# Antibody substitutions against ribosomal protein L14

The target is 60S ribosomal protein L14 from flowering plants (Mesangiospermae): MRYVEIGRLALVNYGKEYGRLLVIVDVIDQNKALVDAPDMVRSQMNLKRLSLTDIKIDIKRVPKKRALIEAMETAEGWNYQAGACKTQKGE

The starting antibody Fv, with the heavy and light chains each numbered sequentially: VH: QVQLRESGPGLVKPSQTLSLTCTVSGDSITKSGQHWNWIRQRPGRGLEWIGYIDGSGETSYNPSLRSRIAISLETAKNQLSLRLSSVSAADTAIYYCARADPKLYRWNLVHFLAFWGQGTLVTVSS VL: DIQMTQSPSSLSASVGDRVTITCRASHNINFFLNWYQQKPGKAPKLLIYAASKLESGVPSRFSGSGSRTDFTLTISSLQPEDFAAYYCQQEYQNTWTFGQGTRLEIK

Modelled complex:
């Protein structure tokens, strides 16, 4: 089940940041979330611009940037679900 | 090892529909994250992207050809297909199918056409 | 629509030459740019992805640079097997575009 919740990884599906993998760090209202990723400035984003993944990472609400980066880098599930990162021979 | 092979008629008459099939071996066509593309190349000319379909059946098409394109999956046969309607001599080309693979780069999914079929020539002539 | 313009359209060079091919996008495409090589009668082969990342098995004499709208493919010391056509391809969003190609011929 893919819920809009703190720690949910999502892909931007519209606009300037199309294709970016990011995480929901706070839910602002039914239409907006606060999102962040290692190479971006934390910002509000309309949920219509996001495609949710099956991946949820364990973070506090509105974590410090370093804590967010560590959580995203240690989350093994995002590699498998996103099909994004293969570390050897196409596995 | 993933292999792609295009098949279909080599000759199509003007105003008819061009139909091609790409048979995929060595991997599942419904696998998440990959984009299954059709690309064409007129003899002596450059590459032209036609469109893609992903494993869930979502499509994206070249806007200049969009009204004439239909790309679909045949999951039971591990195949994708291209239908291009109302063809003319301008549609004579080598047609390739190709798989675009995702990779995470700077926390963005990038995509590149990693695997290509051999290509098949389709001639549109009366 | 994002248009990709390659320069030059064709190029003659000698073995050992340093060769550069440019690609310009009509819009900011960040680093969403790939380079392909195509030899006569063959399907294209990926050289570079994400503007600058060398694909596995591609010789280190190939390099890519640039971002946003201006991109360059460089061959540092041309080899006989490098005489081919070269294409850039943007994948910024869900609608993808190839440049018109550059033919690299032996002088």
């Amino acid at each position: 089940m893919r819920y809009v919740e703190i720690g949910r990884l999502a892909l931007v599906n519209y606009g300037k940041e199309y294709g970016r993998l990011l995480v929901i760090v706070d839910v602002i209202d039914q239409n907006k979330a606060l999102v962040d990723a290692p190479d971006m400035v934390r910002s509000q984003m309309n949920l219509k611009r996001l495609s949710l993944t099956d991946i949820k990472i364990d973070i506090k609400r509105v974590p410090k940037k370093r804590a967010l980066i560590e959580a995203m880098e240690t989350a093994e599930g995002w590699n498998y679900q996103a099909g994004a990162c293969k570390t050897q021979k196409g596995e | 090892q993933v292999q792609l092979r295009e098949s279909g008629p080599g000759l199509v008459k003007p105003s008819q529909t061009l139909s091609l099939t790409c048979t995929v071996s060595g991997d599942s066509i419904t696998k998440s994250g990959q984009h299954w593309n059709w690309i064409r190349q007129r003899p002596g000319r450059g590459l032209e992207w036609i469109g893609y379909i992903d494993g869930s059946g979502e499509t994206s098409y070249n806007p200049s050809l969009r009204s004439r394109i239909a790309i679909s999956l045949e999951t039971a046969k591990n195949q994708l297909s291209l239908r291009l309607s109302s063809v003319s001599a301008a549609d004579t080309a080598i047609y390739y199918c190709a798989r675009a693979d995702p990779k995470l780069y700077r926390w963005n999914l990038v995509h590149f056409l990693a695997f290509w079929g051999q290509g098949t020539l389709v001639t549109v002539s009366s | 629509d994002i248009q990709m313009t390659q320069s030059p359209s064709s190029l003659s060079a000698s073995v050992g030459d340093r060769v550069t091919i440019t690609c310009r996008a009509s819009h900011n495409i960040n680093f969403f740019l790939n380079w392909y090589q195509q030899k006569p009668g063959k399907a294209p082969k990926l050289l570079i992805y994400a503007a600058s990342k060398l694909e596995s098995g591609v010789p280190s004499r190939f390099s890519g640079s640039g971002s946003r709208t201006d991109f360059t493919l460089t061959i540092s010391s041309l080899q006989p097997e490098d005489f081919a056509a070269y294409y850039c391809q943007q994948e910024y969003q869900n609608t993808w575009t190839f440049g018109q190609g550059t033919r690299l011929e032996i002088k």

All structures and binding outcomes here are computed predictions, and none has been measured.

Mutant 1 is heavy S32N + light E91L. Heavy S32, in CDR-H1, grazes target Q81, and light E91, in CDR-L3, has no steady contact. The predicted effect is strongly positive, and this becomes the parent. The pose shifts: heavy N32 brushes target R2, light L91 brushes target Y18, and heavy L104 loses target L21. Leucine may suit the edge of an aromatic ring better than a charge does, but such faint contacts hardly explain the gain.

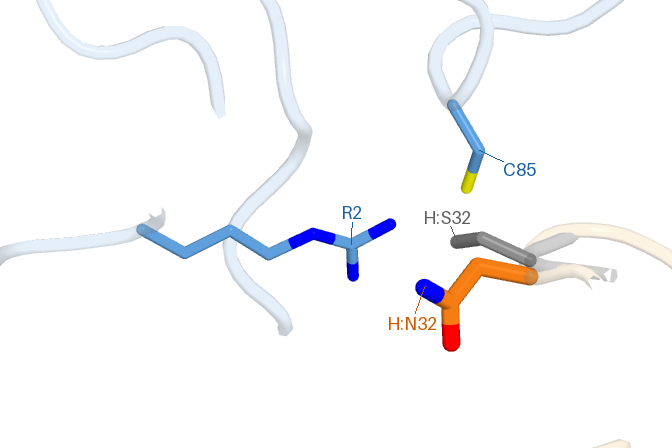
Heavy S32N near target R2 and C85, with the old binder laid onto the new pose, the old side chain gray, the new one orange and target residues blue. Each close-up shows one of several predicted models, with close polar atoms joined by dashes; a bond that most other predictions lack is treated as absent in the text.

Mutant 2 is light L91E + Y92W, both in CDR-L3. Light L91 skims target Y18, while light Y92 rests against it. The pair has a large negative predicted effect, so the parent stays. Light W92 reaches target K16 as well as Y18, light E91 still skims Y18, and heavy L104 regains target L21. Added contact is no guarantee of improvement: the restored charge or the bulkier ring could be responsible.

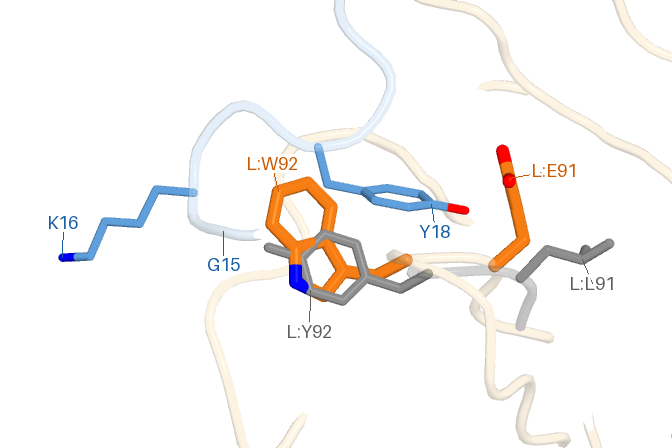
Light Y92W and L91E beside target G15, K16 and Y18.

Mutant 3 is heavy N108Q + L109V, in CDR-H3. Heavy N108 lies against target G19 and R20 and hydrogen-bonds to the R20 backbone. Heavy L109 packs on target L11 and makes a backbone-to-backbone hydrogen bond with G19. The predicted effect is sharply negative, and both are dropped. No reliable pose emerges. A longer amide might misplace the hydrogen bond, and valine might be too short to reach target L11.

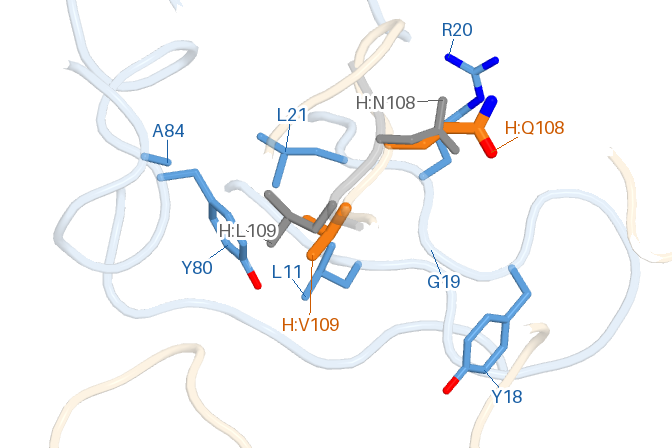
Heavy L109V and N108Q with target L11, Y18 through L21, Y80 and A84.

Mutant 4 is heavy N32L + light L91W. The old residues only brush target R2 and Y18, respectively. Here the predicted effect is strongly negative, and the parent is unchanged. The model cannot place this antibody with confidence. Tryptophan may crowd the light loop, or leucine may suit the area near target R2 poorly, but both ideas are conjecture.

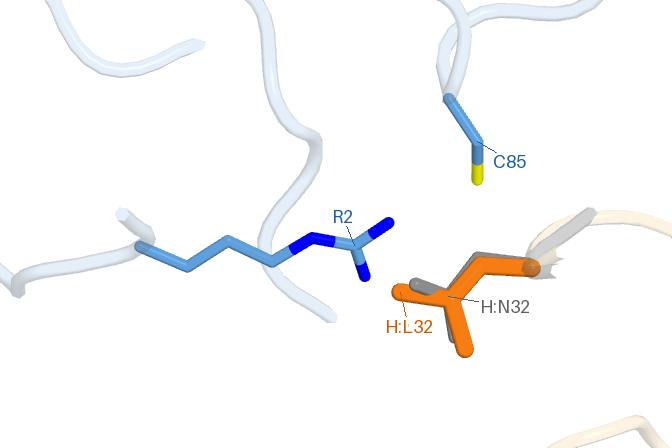
Heavy N32L near target R2 and C85, with the mutant laid onto the parent's pose.

Mutant 5 is heavy G33A + light F32W. Heavy G33, in CDR-H1, has no consistent contact, and light F32, in CDR-L1, leans on target Y18. The predicted effect is about neutral, and neither is kept. Heavy A33 now meets target G83, light W32 lies on target G19, and light N94 picks up target Y18. These contacts may simply make up for the one light F32 provided.

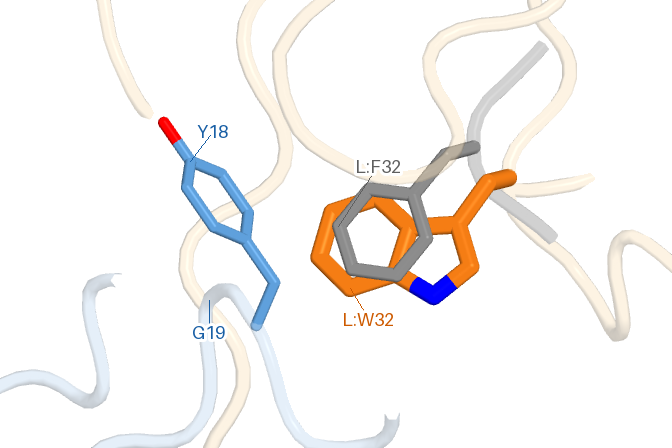
Light F32W next to target Y18 and G19.

Mutant 6 is heavy N32S + N108F. Heavy N32 grazes target R2, and heavy N108 packs on target G19 and R20, hydrogen-bonding to the latter's backbone. Together they have a large positive predicted effect and give a new parent. Heavy F108 gives up the hydrogen bond but spreads across target E17, Y18, G19 and R20. The restored heavy S32 lightly touches target R2, A84 and C85, and heavy L104 returns to target L21. A flat ring can lie close against the backbone exposed at a glycine, so phenylalanine is the likelier contributor, though it is not tested alone.

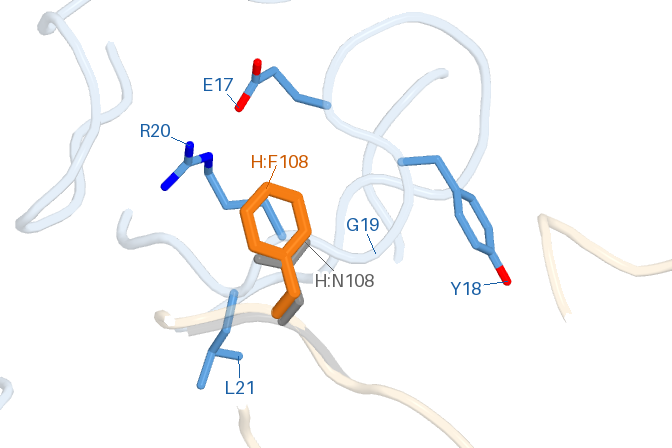
Heavy N108F along target E17, Y18, G19, R20 and L21.

Mutant 7 is heavy L104S + light L91I. Heavy L104, in CDR-H3, sits against target L21, and light L91 is at the fringe of target Y18. The predicted effect is markedly negative, so the parent stands. Heavy S104 touches target W78 and hydrogen-bonds to its backbone, while light I91 stays peripheral. A small polar residue probably covers this greasy patch less well, although isoleucine's branching could also disturb the light loop.

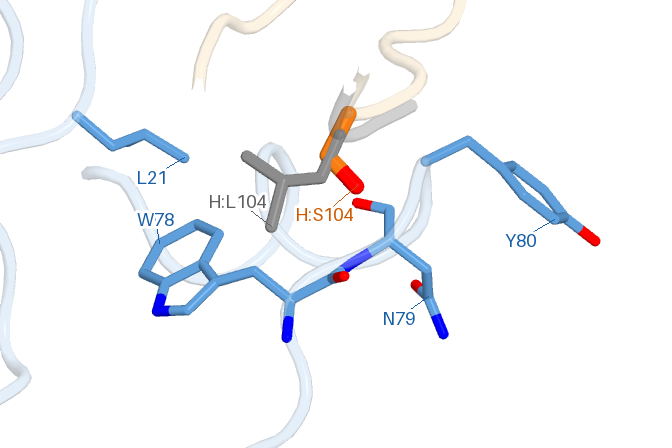
Heavy L104S among target L21, W78, N79 and Y80.

Mutant 8 is heavy P102Y + light F32R + light Y92F. Heavy P102, in CDR-H3, packs on target G83 and A84, and both light aromatics press on target Y18. This combination has a strongly negative predicted effect and is discarded. In a shifted pose, heavy Y102 keeps only target G83, light R32 hydrogen-bonds to the backbone of target K16 and Y18, and light F92 moves to K16. Light Q93 trades its backbone bond to target Y18 for a bond to the G15 backbone. Losing proline's rigidity or the ring packing around target Y18 may outweigh the new bonds.

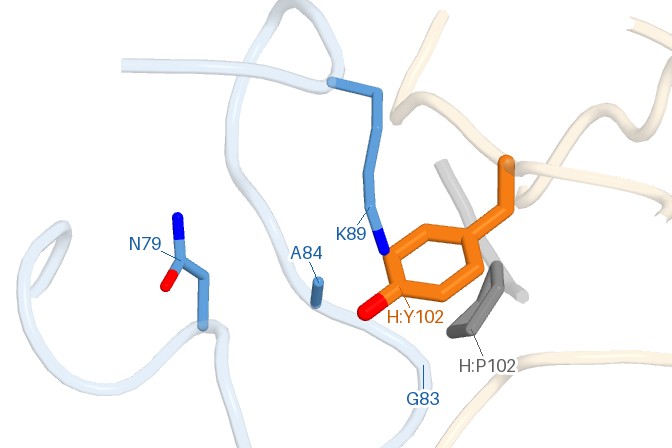
Heavy P102Y with target N79, G83, A84 and K89.

Mutant 9 is heavy L104R + light Y92S. The old side chains pack on target L21 and Y18, respectively. Again the predicted effect is large and negative, leaving the parent in place. There is no trustworthy pose to inspect. Replacing a leucine with a charge and a ring with a small hydroxyl plausibly weakens nonpolar packing in both chains.

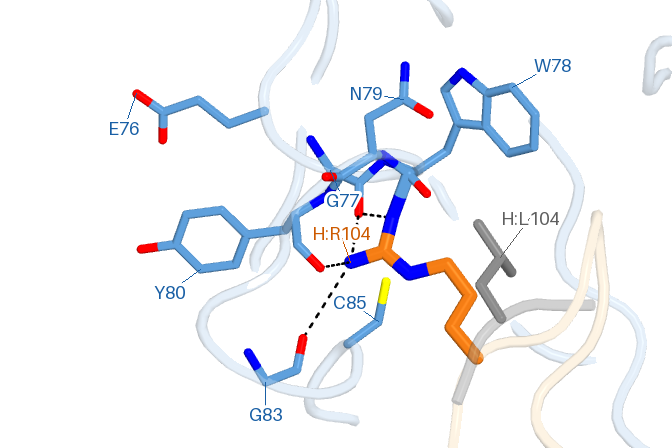
Heavy L104R with target E76 through Y80, G83 and C85.

Mutant 10 is heavy L109I + light Y92F + light Q93E. Heavy L109 contacts target L11 and G83 and pairs with the G19 backbone. Light Y92 and Q93 both lie on target Y18, and light Q93 also has a backbone hydrogen bond to it. The predicted effect is positive, and all three are carried forward. Heavy I109 keeps target L11 and the G19 bond while swapping G83 for A82, and heavy F108 loses target E17. Light F92 stays on target Y18. Light E93 retains its Y18 contacts, adds packing on target Y14 and hydrogen-bonds to the G15 backbone. That fuller grip on the loop may explain the gain, but the credit cannot be divided.

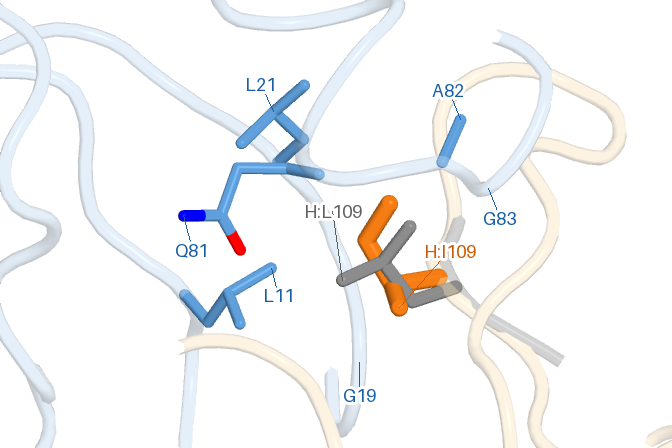
Heavy L109I among target L11, G19, L21, Q81, A82 and G83.

Mutant 11 is heavy S32W + W107M + F108E. Heavy S32 skims target R2, D54, Y80 and Q81. Heavy W107, in CDR-H3, nestles against target P38, M72, E73 and W78 and pairs with the L21 backbone, while heavy F108 covers target Y18 through R20. The predicted effect is heavily negative, and the parent is retained. The antibody docks differently, with heavy W32 against target R2, T53, D54, I55 and W78 and making a backbone hydrogen bond to Y80. Heavy M107 packs on target L21, P38 and M72 without the backbone pairing, and heavy E108 only grazes L21. The new CDR-H1 contacts apparently cannot replace the CDR-H3 rings.

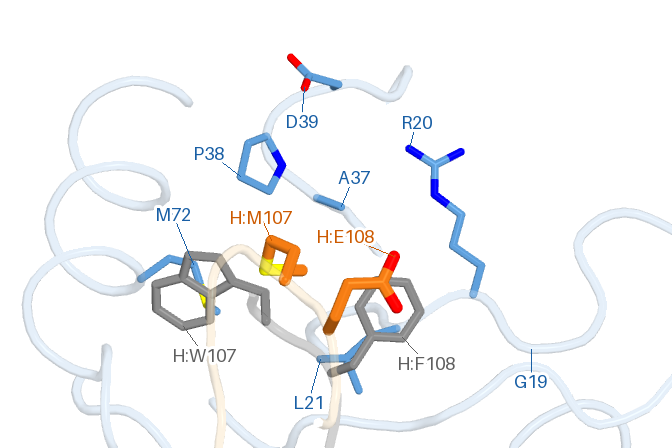
Heavy W107M and F108E with target G19 through L21, A37 through D39, and M72.

Mutant 12 is heavy K31M + light F92A + light E93L. Heavy K31, in CDR-H1, has no steady partner. Light F92 rests on target Y18, and light E93 holds target Y14, G15 and Y18. A large negative predicted effect rules the set out. The pose shifts, light A92 scarcely reaches target Y18, and light L93 touches only G15, with no hydrogen bonds. Heavy M31 stays clear of the target, and heavy F108 regains target E17. The loosened hold of CDR-L3 is the probable cause.

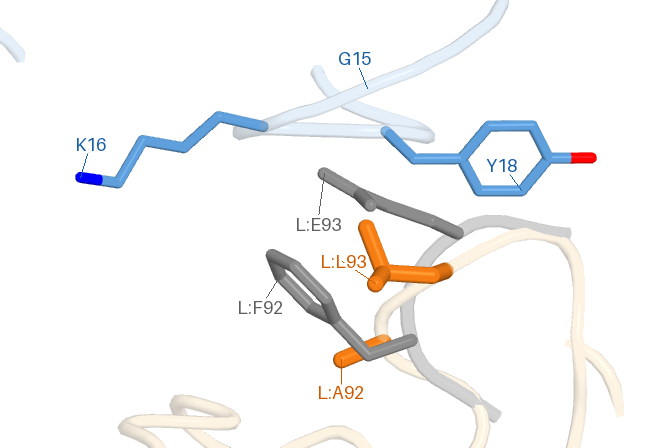
Light E93L and F92A near target G15, K16 and Y18, with the old binder laid onto the new pose.

Mutant 13 is heavy K31L + F108Q. Heavy K31 makes no lasting contact, whereas heavy F108 spans target Y18, G19 and R20. For this pair the predicted effect is strongly negative, and neither is adopted. The pose is too uncertain to read. A flexible amide probably cannot replace the ring's broad face, though heavy L31 may also contribute.

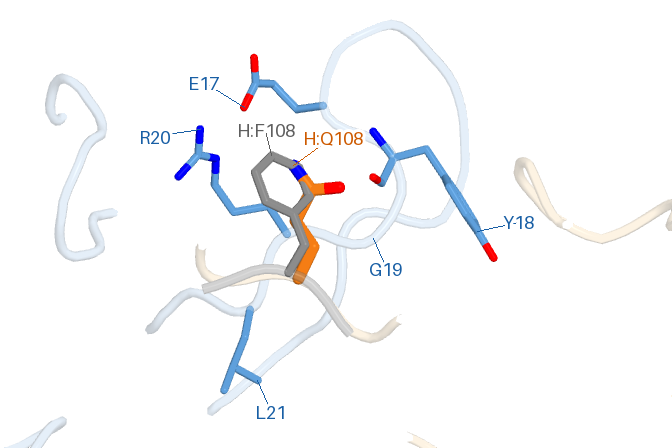
Heavy F108Q along target E17 through L21, with the mutant laid onto the parent's pose.

Mutant 14 is heavy K103L + light E93D. Heavy K103, in CDR-H3, has no steady contact, while light E93 packs on target Y14 and Y18 and hydrogen-bonds to G15 and Y18. The predicted effect is steeply negative, so the parent remains. Heavy L103 finds no partner, light D93 merely brushes target Y18, and heavy F108 picks up target E17. Aspartate keeps the charge but is one carbon shorter, which suggests that reach matters here.

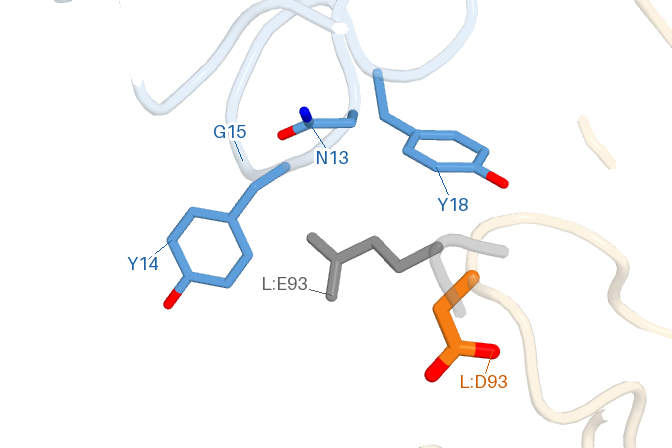
Light E93D beside target N13, Y14, G15 and Y18.

Mutant 15 is heavy K103E + light F92M. Heavy K103 stays off the target, and light F92 packs on target Y18. The predicted effect is negative, and both are left behind. Heavy E103 has no steady contact and light M92 still meets target Y18, so the contacts do not explain the loss. Methionine may fit tyrosine less well than a ring does, or the charge reversal may act indirectly.

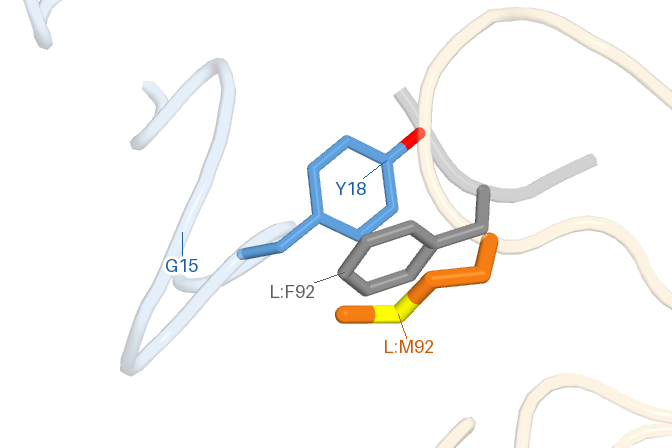
Light F92M near target G15 and Y18.

The best design is mutant 10, which carries heavy N108F + L109I and light E91L + Y92F + Q93E. Its interface is modelled with confidence, and its predicted binding is far better than the starting antibody's.

Its sequence is: VH: QVQLRESGPGLVKPSQTLSLTCTVSGDSITKSGQHWNWIRQRPGRGLEWIGYIDGSGETSYNPSLRSRIAISLETAKNQLSLRLSSVSAADTAIYYCARADPKLYRWFIVHFLAFWGQGTLVTVSS VL: DIQMTQSPSSLSASVGDRVTITCRASHNINFFLNWYQQKPGKAPKLLIYAASKLESGVPSRFSGSGSRTDFTLTISSLQPEDFAAYYCQQLFENTWTFGQGTRLEIK

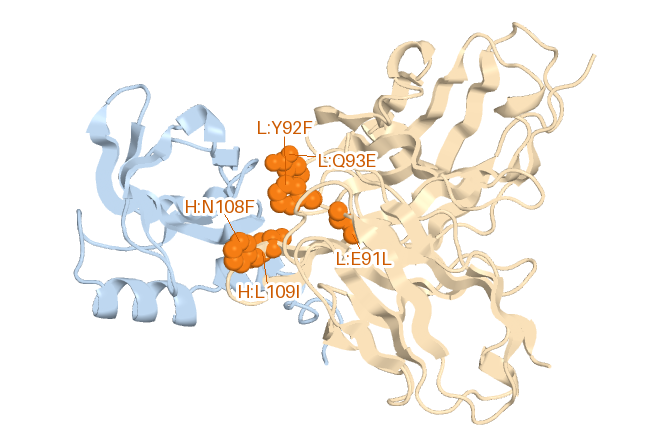
The final complex, with the target pale blue, the binder pale orange and the side chains that differ from the start as orange spheres.

What does this target want? Since substitutions always came in groups, the preferences are inferences. The predictions favor a largely nonpolar CDR-H3 that pairs its backbone with target G19 and L21. That means tryptophan at heavy 107 against target P38, M72, E73 and W78, phenylalanine at heavy 108 across target Y18 through R20, and isoleucine or leucine at heavy 109 on target L11. Heavy P102 and L104 add packing on target Q81 and W78.

In the light chain, the predictions favor surrounding target Y18 with aromatics at 32 and 92, keeping leucine at 91, and using glutamate at 93 to reach target Y14 and the G15 backbone. They argue against polar or charged replacements for heavy L104 and F108, small residues at light 92, and a shorter or purely greasy residue at light 93. New contacts that come at the cost of this arrangement are best avoided too.